Fitting a nanobody to the chaperone NapD

The surface this nanobody covers on NapD, a chaperone from Burkholderiales, is a set of strands carrying nonpolar side chains and glutamates, together with a short helix and an acidic tail. All structures and binding effects here are inferred by computation, not observed.

Target sequence: MTLPPTSGSSPPAELAPEIHIAGVLVHCRPAALARVERSVAALERAEPFQSSDDGKLVVVVESASSAGVVETIDAMRELPGVLDVSLVYQHAEPASSLEQEIDP

Starting nanobody: QVQLQESGGGLVQAGGSLRLSCAVSGSSSRIYRMGWYRQAPGKQREFVASITIVGNPYYRDSVKGRFTISRDNAKNTVYLQMNSLKPEDTAVYYCNAVEFLLSGPARGPSYWGQGTQVTVSS

The two are predicted to dock like this:
Amino acid sequence: MTLPPTSGSSPPAELAPEIHIAGVLVHCRPAALARVERSVAALERAEPFQSSDDGKLVVVVESASSAGVVETIDAMRELPGVLDVSLVYQHAEPASSLEQEIDP
Amino acid sequence: QVQLQESGGGLVQAGGSLRLSCAVSGSSSRIYRMGWYRQAPGKQREFVASITIVGNPYYRDSVKGRFTISRDNAKNTVYLQMNSLKPEDTAVYYCNAVEFLLSGPARGPSYWGQGTQVTVSS
């Protein structure tokens, strides 16, 4: 018996990989801010975006999966000096959107 | 006003290398994506490569393994290292930058550079 000619068993994710983007708010004591910024910048999937002298740090997190976003948030919660990590927003889109010309 | 200044284009023999640079100035927001597009005479502008604020690169299939995009966030500058150049890579290369909005798709306004000519002779 031959296999059916039509497919559908393979995951289609290879045709349309995703990009997950999250805005994250990190709270730390003001004295720890510089250390926390450096520690966040060292994470593979994160980039410090904006900070304030009162110990608030906005971080952009980007991953191929929602699991990667969660892993990065969990890693930030464990960094020395971090008091709290809050997800502000999360969005996912096809990776092909990065190839699109973005005009007004 | 936001300005993009490309550099690094020129004439090179097939198999050679060039490194393009594009510096962004005048932006009031962080730059989310930076990228390179190219346009050969009589053809449509096509995507070449892009890189996100966290450093995630994306490439057109025909340039994978030959071109490398990188960025320096402190300098608001994107680079395209082009190796193993072929005559079909001949085009005007345009820099594109997208400002970041802390919102759904994270996309703000986009801006284009003036272009830099890359010519690959056989």
């Amino acid at each position: 018996m031959t296999l059916p000619p039509t497919s559908g068993s393979s995951p289609p994710a290879e045709l349309a990989p995703e990009i997950h983007i999250a805005g994250v708010l990190v709270h730390c004591r003001p004295a720890a801010l510089a250390r926390v910024e450096r520690s966040v910048a060292a994470l593979e999937r994160a980039e410090p975006f904006q900070s304030s002298d009162d110990g608030k740090l906005v971080v952009v997190v980007e991953s191929a999966s929602s699991a990667g976003v969660v892993e990065t948030i969990d890693a930030m919660r464990e960094l020395p000096g971090v008091l709290d990590v809050s997800l502000v927003y999360q969005h996912a889109e096809p990776a092909s959107s990065l190839e699109q010309e973005i005009d007004p | 006003q936001v300005q993009l200044q490309e550099s690094g284009g020129g004439l090179v023999q097939a198999g050679g290398s060039l490194r393009l640079s594009c510096a962004v100035s005048g932006s009031s927001s962080r730059i989310y994506r930076m990228g390179w597009y190219r346009q050969a005479p009589g053809k449509q502008r096509e995507f070449v490569a892009s890189i996100t604020i966290v450093g995630n690169p994306y490439y057109r299939d025909s340039v994978k393994g030959r071109f490398t995009i990188s960025r320096d966030n402190a300098k608001n500058t994107v680079y395209l290292q082009m190796n193993s150049l072929k005559p079909e890579d001949t085009a005007v290369y345009y820099c594109n930058a997208v400002e970041f909005l802390l919102s759904g798709p994270a996309r703000g306004p986009s801006y284009w550079g003036q272009g830099t000519q890359v010519t690959v002779s056989s």

Numbering runs sequentially along each chain, without an antibody scheme. Every round mutates the current lead, initially the starting nanobody, and mutations carry forward only when a variant takes the lead.

Problem: In round 1, what does N56R+Y58F+L102F do across CDR2 and CDR3?

Solution: It is predicted to boost binding and becomes the current lead. Where the binder's Asn56 only grazed target Glu62, the longer, positive arginine forms a salt bridge and reaches target Glu18 and Ala64. Binder Phe58 keeps tyrosine's contacts, while Phe102 adds target Gly23 and Val88 to leucine's. The pose also shifts, so credit cannot be divided.

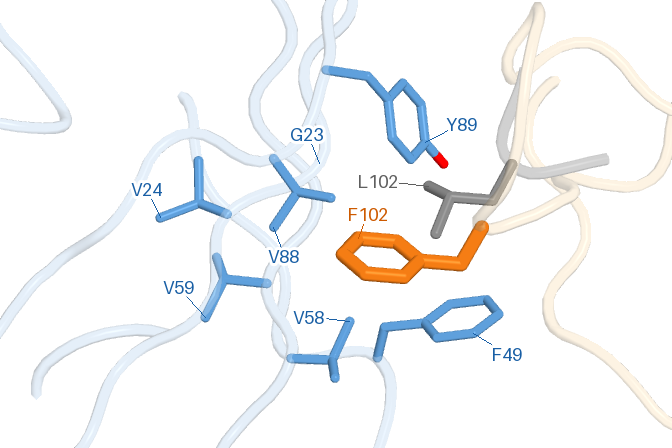
L102F near target Gly23, Val58, Val88 and Tyr89, with the old side chain gray, the new one orange and target residues blue. In every panel, a dashed line is a polar contact in that particular model; the text goes by what most predictions agree on, which may be fewer bonds.

Problem: How does CDR2 respond to S50F+V54Y?

Solution: The pair is predicted to diminish binding sharply. Binder Phe50 adds target Ile19, and Tyr54 trades target Ala46 for Glu44, but the binder's Phe47 and Phe58 both lose target Leu98. The rings may crowd out existing packing.

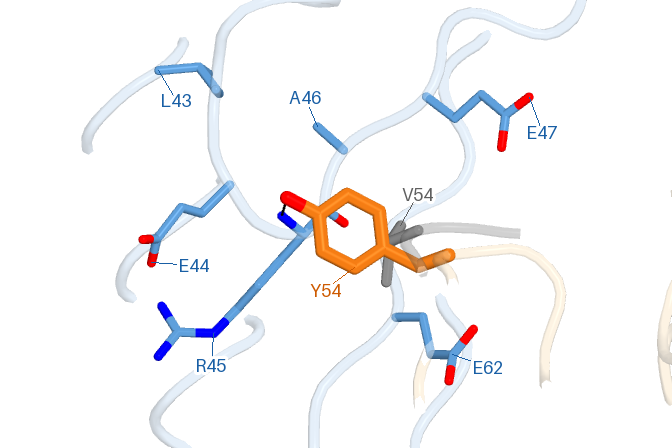
V54Y beside target Glu44, Arg45, Ala46 and Glu62.

Problem: What follows from R56N+P57T, also in CDR2?

Solution: This is predicted to diminish binding. Binder Asn56 offers target Glu62 a hydrogen bond in place of arginine's salt bridge and no longer reaches target Glu18 or Ala64. Position 57 has no stable contact either way, so the lost charge and reach are the likelier cause.

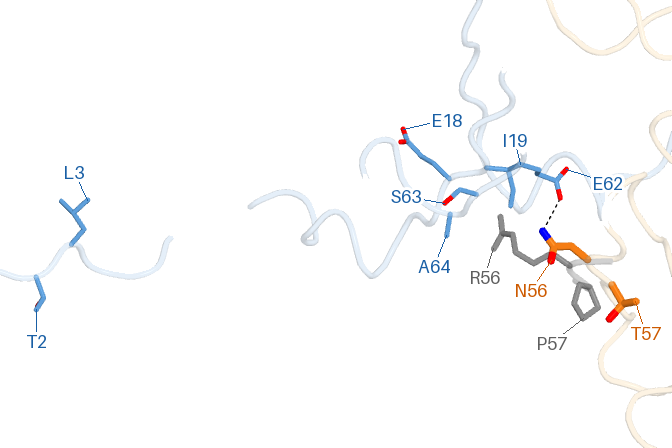
R56N+P57T with target Glu18, Glu62 and Ala64.

Problem: What about P57H+N96A, in CDR2 and at the base of CDR3?

Solution: Together they are predicted to diminish binding greatly. Binder Asn96 only brushed target Glu101, and neither new residue holds a contact. Yet the pose moves, and the binder's Arg30 and Arg33 lose salt bridges, suggesting an indirect effect on loop shape.

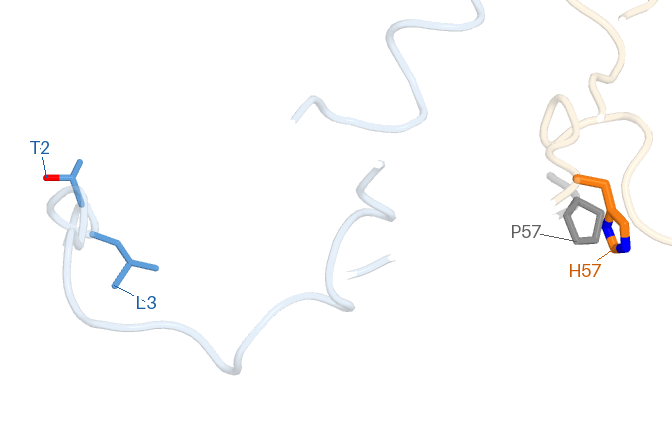
P57H near target Thr2 and Leu3.

Problem: How does T52Y+Y59L+G104V fare across CDR2 and CDR3?

Solution: It is predicted to diminish binding. Binder Tyr52 reaches target Ile19, Glu93 and Leu98, and Val104 meets target Tyr89, while position 59 stays off the interface. However, threonine's hydrogen bond to target Glu62 disappears, as does the salt bridge from binder Arg56, which may outweigh the gains.

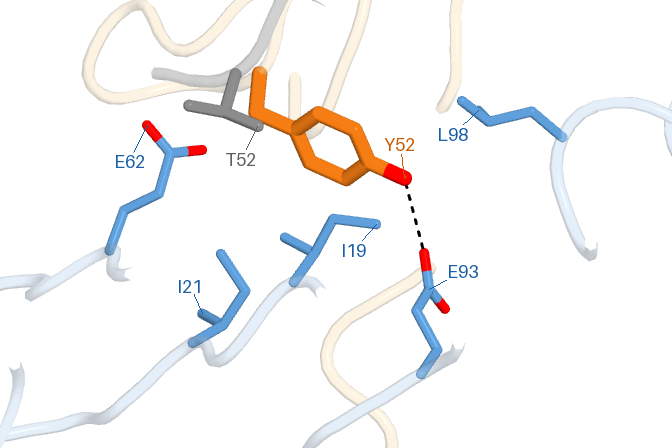
T52Y among target Ile19, Glu62, Glu93 and Leu98.

Problem: Does F102L+G104N in CDR3 change anything?

Solution: Predicted binding stays about level, and the current lead stands. Binder Leu102 keeps target Val58 and picks up Phe49 while giving up the ring's other contacts; Asn104 holds none. Either hydrophobic side chain seems to suit position 102.

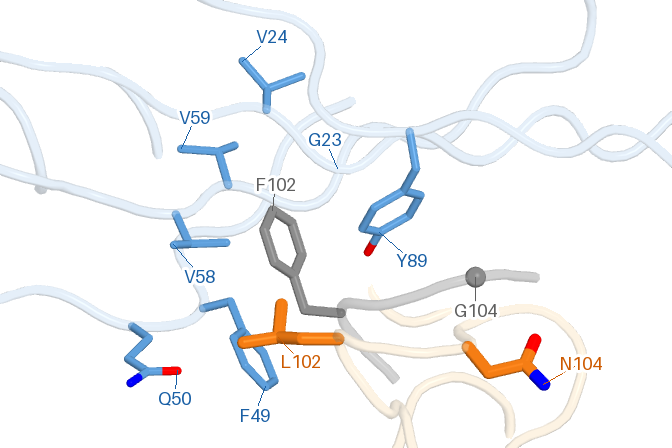
F102L+G104N with target Gly23, Phe49, Val58 and Tyr89.

Problem: What is the effect of R30I+S103L, in CDR1 and CDR3?

Solution: This pair is predicted to boost binding and takes the lead. Binder Ile30 gives up arginine's salt bridge to target Glu47 but lies against target Phe49 and Val60, a good nonpolar match. Binder Phe100 moves from those residues to target Ala22 and Gly23. Leu103 has no lasting contact, pointing toward position 30 as the likelier contributor.

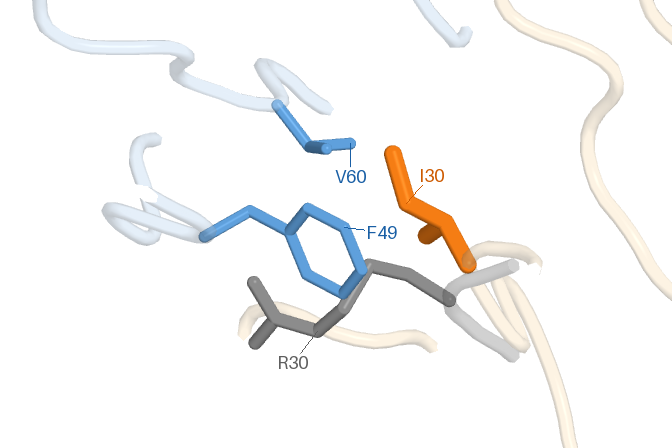
R30I at target Phe49 and Val60, with the earlier binder superimposed on the variant's pose.

Problem: Where does F100S+G104L in CDR3 take the design?

Solution: It is predicted to diminish binding substantially. The binder's Phe100 covered target Ile21, Ala22 and Gly23, which small, polar serine leaves behind. Binder Leu104, like glycine, only skims target Tyr89, offering no apparent compensation.

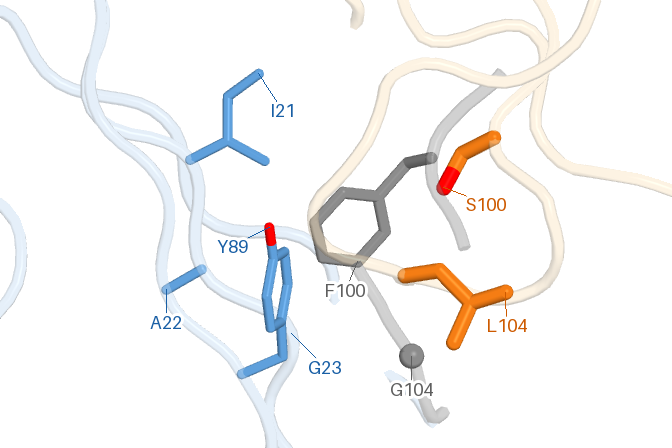
F100S+G104L with target Ile21, Ala22, Gly23 and Tyr89.

Problem: What happens with T52H+N96D, in CDR2 and CDR3?

Solution: The combination is predicted to diminish binding strongly. Binder His52 keeps the hydrogen bond to target Glu62 and adds packing, but Asp96 loses asparagine's slight contact with target Glu101, and binder Arg33 loses its salt bridge there. A negative charge plausibly sits poorly near this acidic tail.

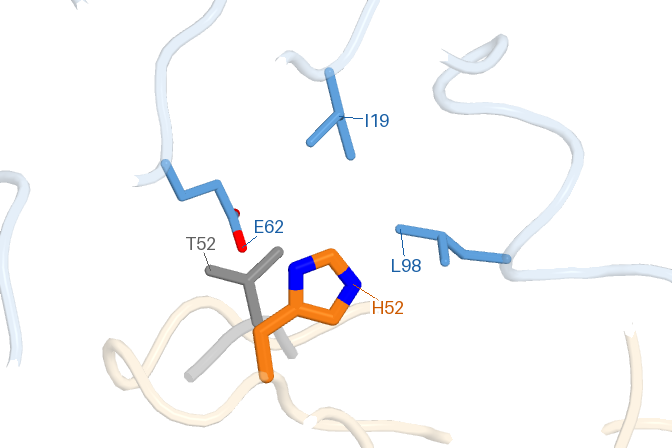
T52H beside target Ile19, Glu62 and Leu98.

Problem: How do two aromatic rings, V54Y+G104F, behave in CDR2 and CDR3?

Solution: They are predicted to diminish binding severely, and no reliable pose emerges. Binder Val54 had nestled against target Arg45, Ala46 and Glu62, while Gly104 hardly met the target. Bulk at either site could be responsible.

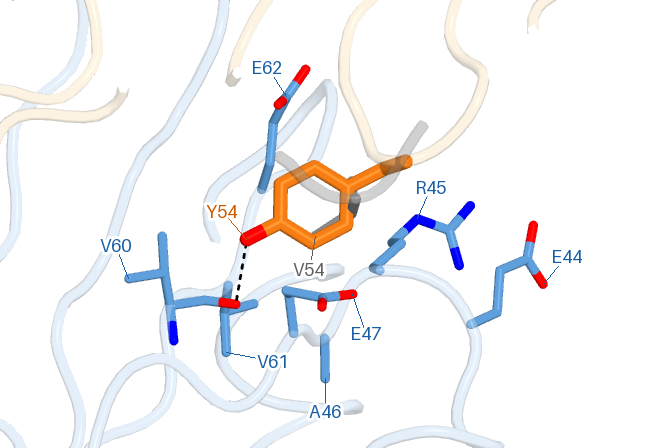
V54Y near target Arg45, Ala46 and Glu62.

Problem: What does L103S+P105G do at the tip of CDR3?

Solution: It leaves predicted binding essentially unchanged and is not kept. Binder position 103 lacks a stable contact with either side chain, and Gly105, like proline, only grazes the target around Tyr89. These side chains appear to contribute little.

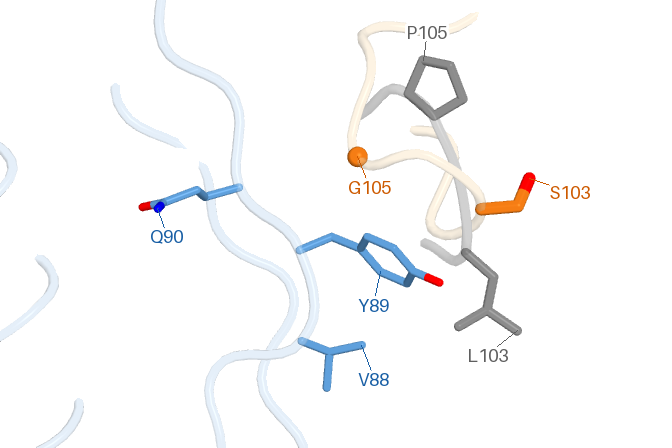
L103S+P105G by target Val88, Tyr89 and Gln90.

Problem: What comes of I53D+R56W+F102G, spanning CDR2 and CDR3?

Solution: The trio is predicted to diminish binding drastically, with no dependable pose. It puts a negative charge where binder Ile53 touched target Glu47 and Val60, removes the positive partner of target Glu62, and strips away the ring covering target Val58 and Val88. Any of these could hurt.

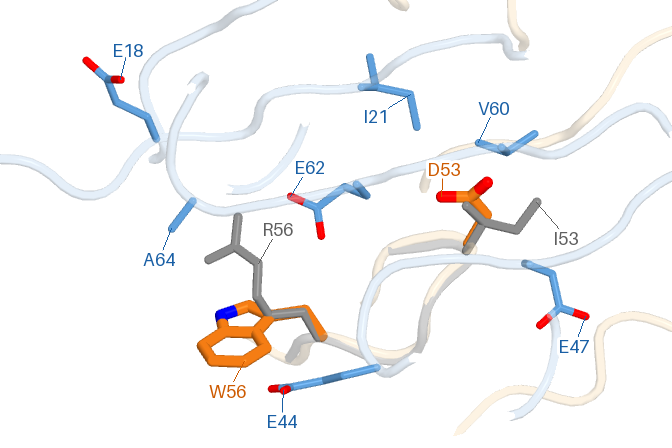
I53D+R56W with target Glu47, Val60 and Glu62, the variant superimposed on the earlier design's pose.

Problem: How does I53F+L101I, in CDR2 and CDR3, compare?

Solution: This is predicted to diminish binding by a wide margin. Binder Phe53 adds target Pro48 and Phe49 to isoleucine's contacts, while position 101 remains peripheral. The pose shifts, and binder Tyr37 lets go of target Leu98, so the ring may fit only by displacing the nanobody.

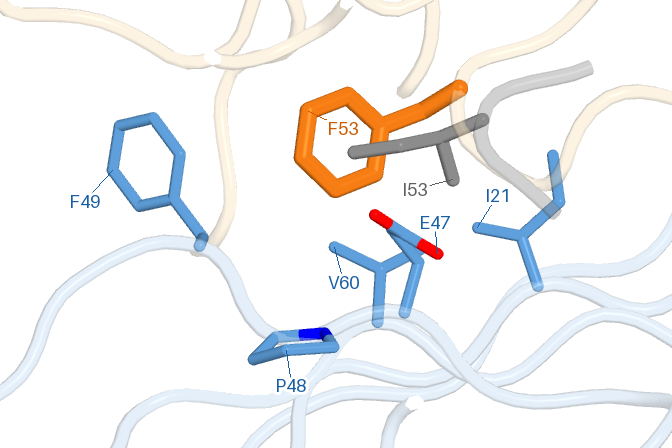
I53F against target Glu47, Pro48, Phe49 and Val60.

Problem: What does R56I+N96F bring to CDR2 and CDR3?

Solution: It is predicted to diminish binding markedly. Binder Ile56 cannot reproduce arginine's salt bridge to target Glu62 or its backbone hydrogen bonds, and merely brushes target Ile19. Binder Phe96 gains target Ile102, but Arg33 switches from target Glu101 to Glu62, perhaps loosening the hold on the tail.

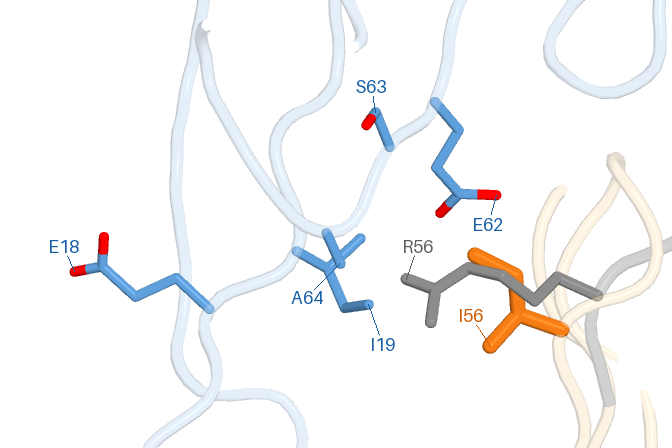
R56I with target Glu18, Ile19, Glu62 and Ser63.

Problem: What is the result of V54L+G104S, in CDR2 and CDR3?

Solution: These mutations are predicted to diminish binding steeply. Binder Leu54 keeps valine's contacts and adds target Glu47, and Ser104 gains a backbone hydrogen bond to target Tyr89. Those local gains do not explain the result, though the binder's Arg33 and Tyr37 lose their links to target Glu101 and Leu98, respectively.

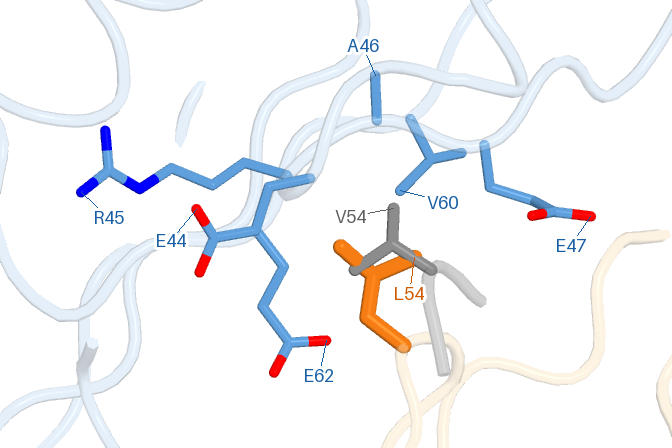
V54L among target Arg45, Ala46, Glu47 and Glu62.

Problem: How does I30Y+F58L+G104E play out across all three CDRs?

Solution: It is predicted to diminish binding heavily, leaving no trustworthy pose. It enlarges the residue on target Phe49 and Val60, removes the ring against target Ile19, Ala95 and Leu98, and adds negative charge against an acidic target. Their effects cannot be separated.

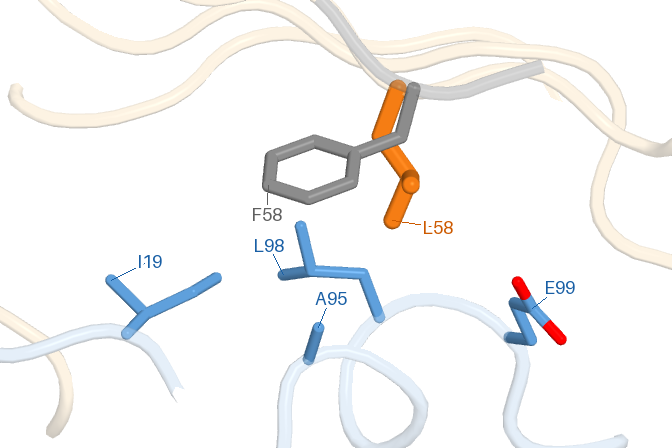
F58L near target Ile19, Ala95 and Leu98.

Problem: What about the CDR2 neighbors I53K+V54H?

Solution: They are predicted to diminish binding greatly, and the pose is uncertain. Lysine might seem a match for target Glu47, but binder Ile53 also covered nonpolar target Val60, and histidine is bulkier than valine. Compact hydrophobic side chains probably fit both sites better.

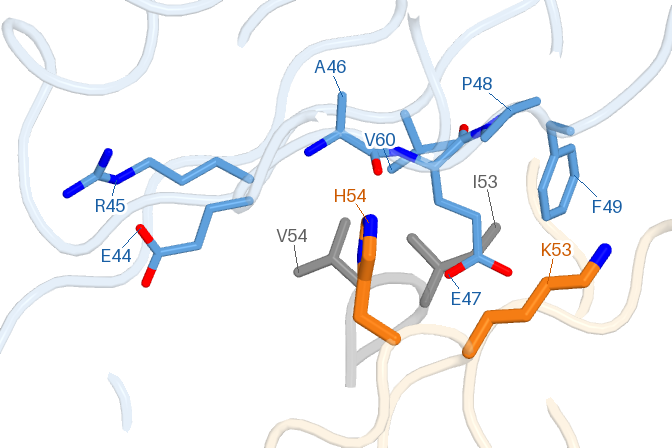
I53K+V54H with target Arg45, Ala46, Glu47 and Val60.

Problem: What does I30V+A106G do in CDR1 and CDR3?

Solution: It is predicted to boost binding and becomes the current lead. Binder Val30 retains target Phe49 and Val60, while Gly106 eases off alanine's contacts with target Tyr89 and His91. Binder Phe102 gains target Val24, and Pro105 gains a backbone hydrogen bond to target Tyr89, so the smaller residues may let CDR3 settle.

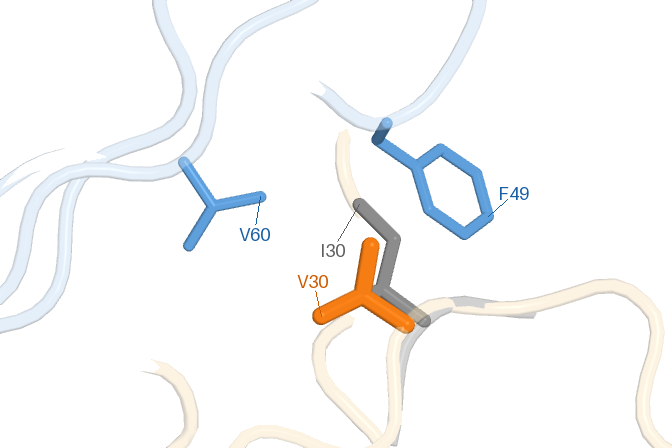
I30V against target Phe49 and Val60.

That variant is the best overall, with a confidently modelled interface and predicted binding far above the starting nanobody's. It carries R30V+N56R+Y58F+L102F+S103L+A106G.

Final nanobody: QVQLQESGGGLVQAGGSLRLSCAVSGSSSVIYRMGWYRQAPGKQREFVASITIVGRPFYRDSVKGRFTISRDNAKNTVYLQMNSLKPEDTAVYYCNAVEFLFLGPGRGPSYWGQGTQVTVSS

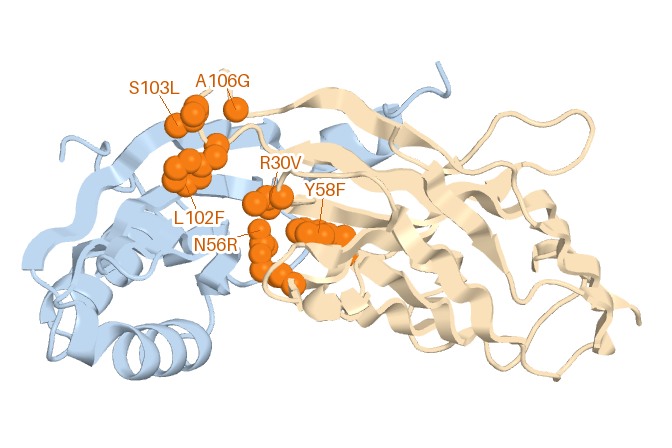
The final complex, with NapD pale blue, the nanobody pale orange and side chains that differ from the start as orange spheres.

For NapD's nonpolar patches, the predictions favor valine or isoleucine at binder position 30 on target Phe49 and Val60, phenylalanine at 100 over target Ile21 to Gly23, and phenylalanine or leucine at 102 on target Val58. Binder Phe58, Phe47 and Tyr37 gather around target Leu98. For the acidic sites, they favor binder Arg56 and Thr52 at target Glu62, and binder Arg33 at target Glu93 and Glu101.

Because mutations came in groups, individual preferences remain inferences. Still, the predictions favor keeping the binder's Ile53, Val54 and Asn96 and a small Gly106, and nothing tried improves on Gly104. They argue against extra bulk at binder positions 52 to 54, added negative charge, and new contacts that cost the grip on NapD's helix and tail.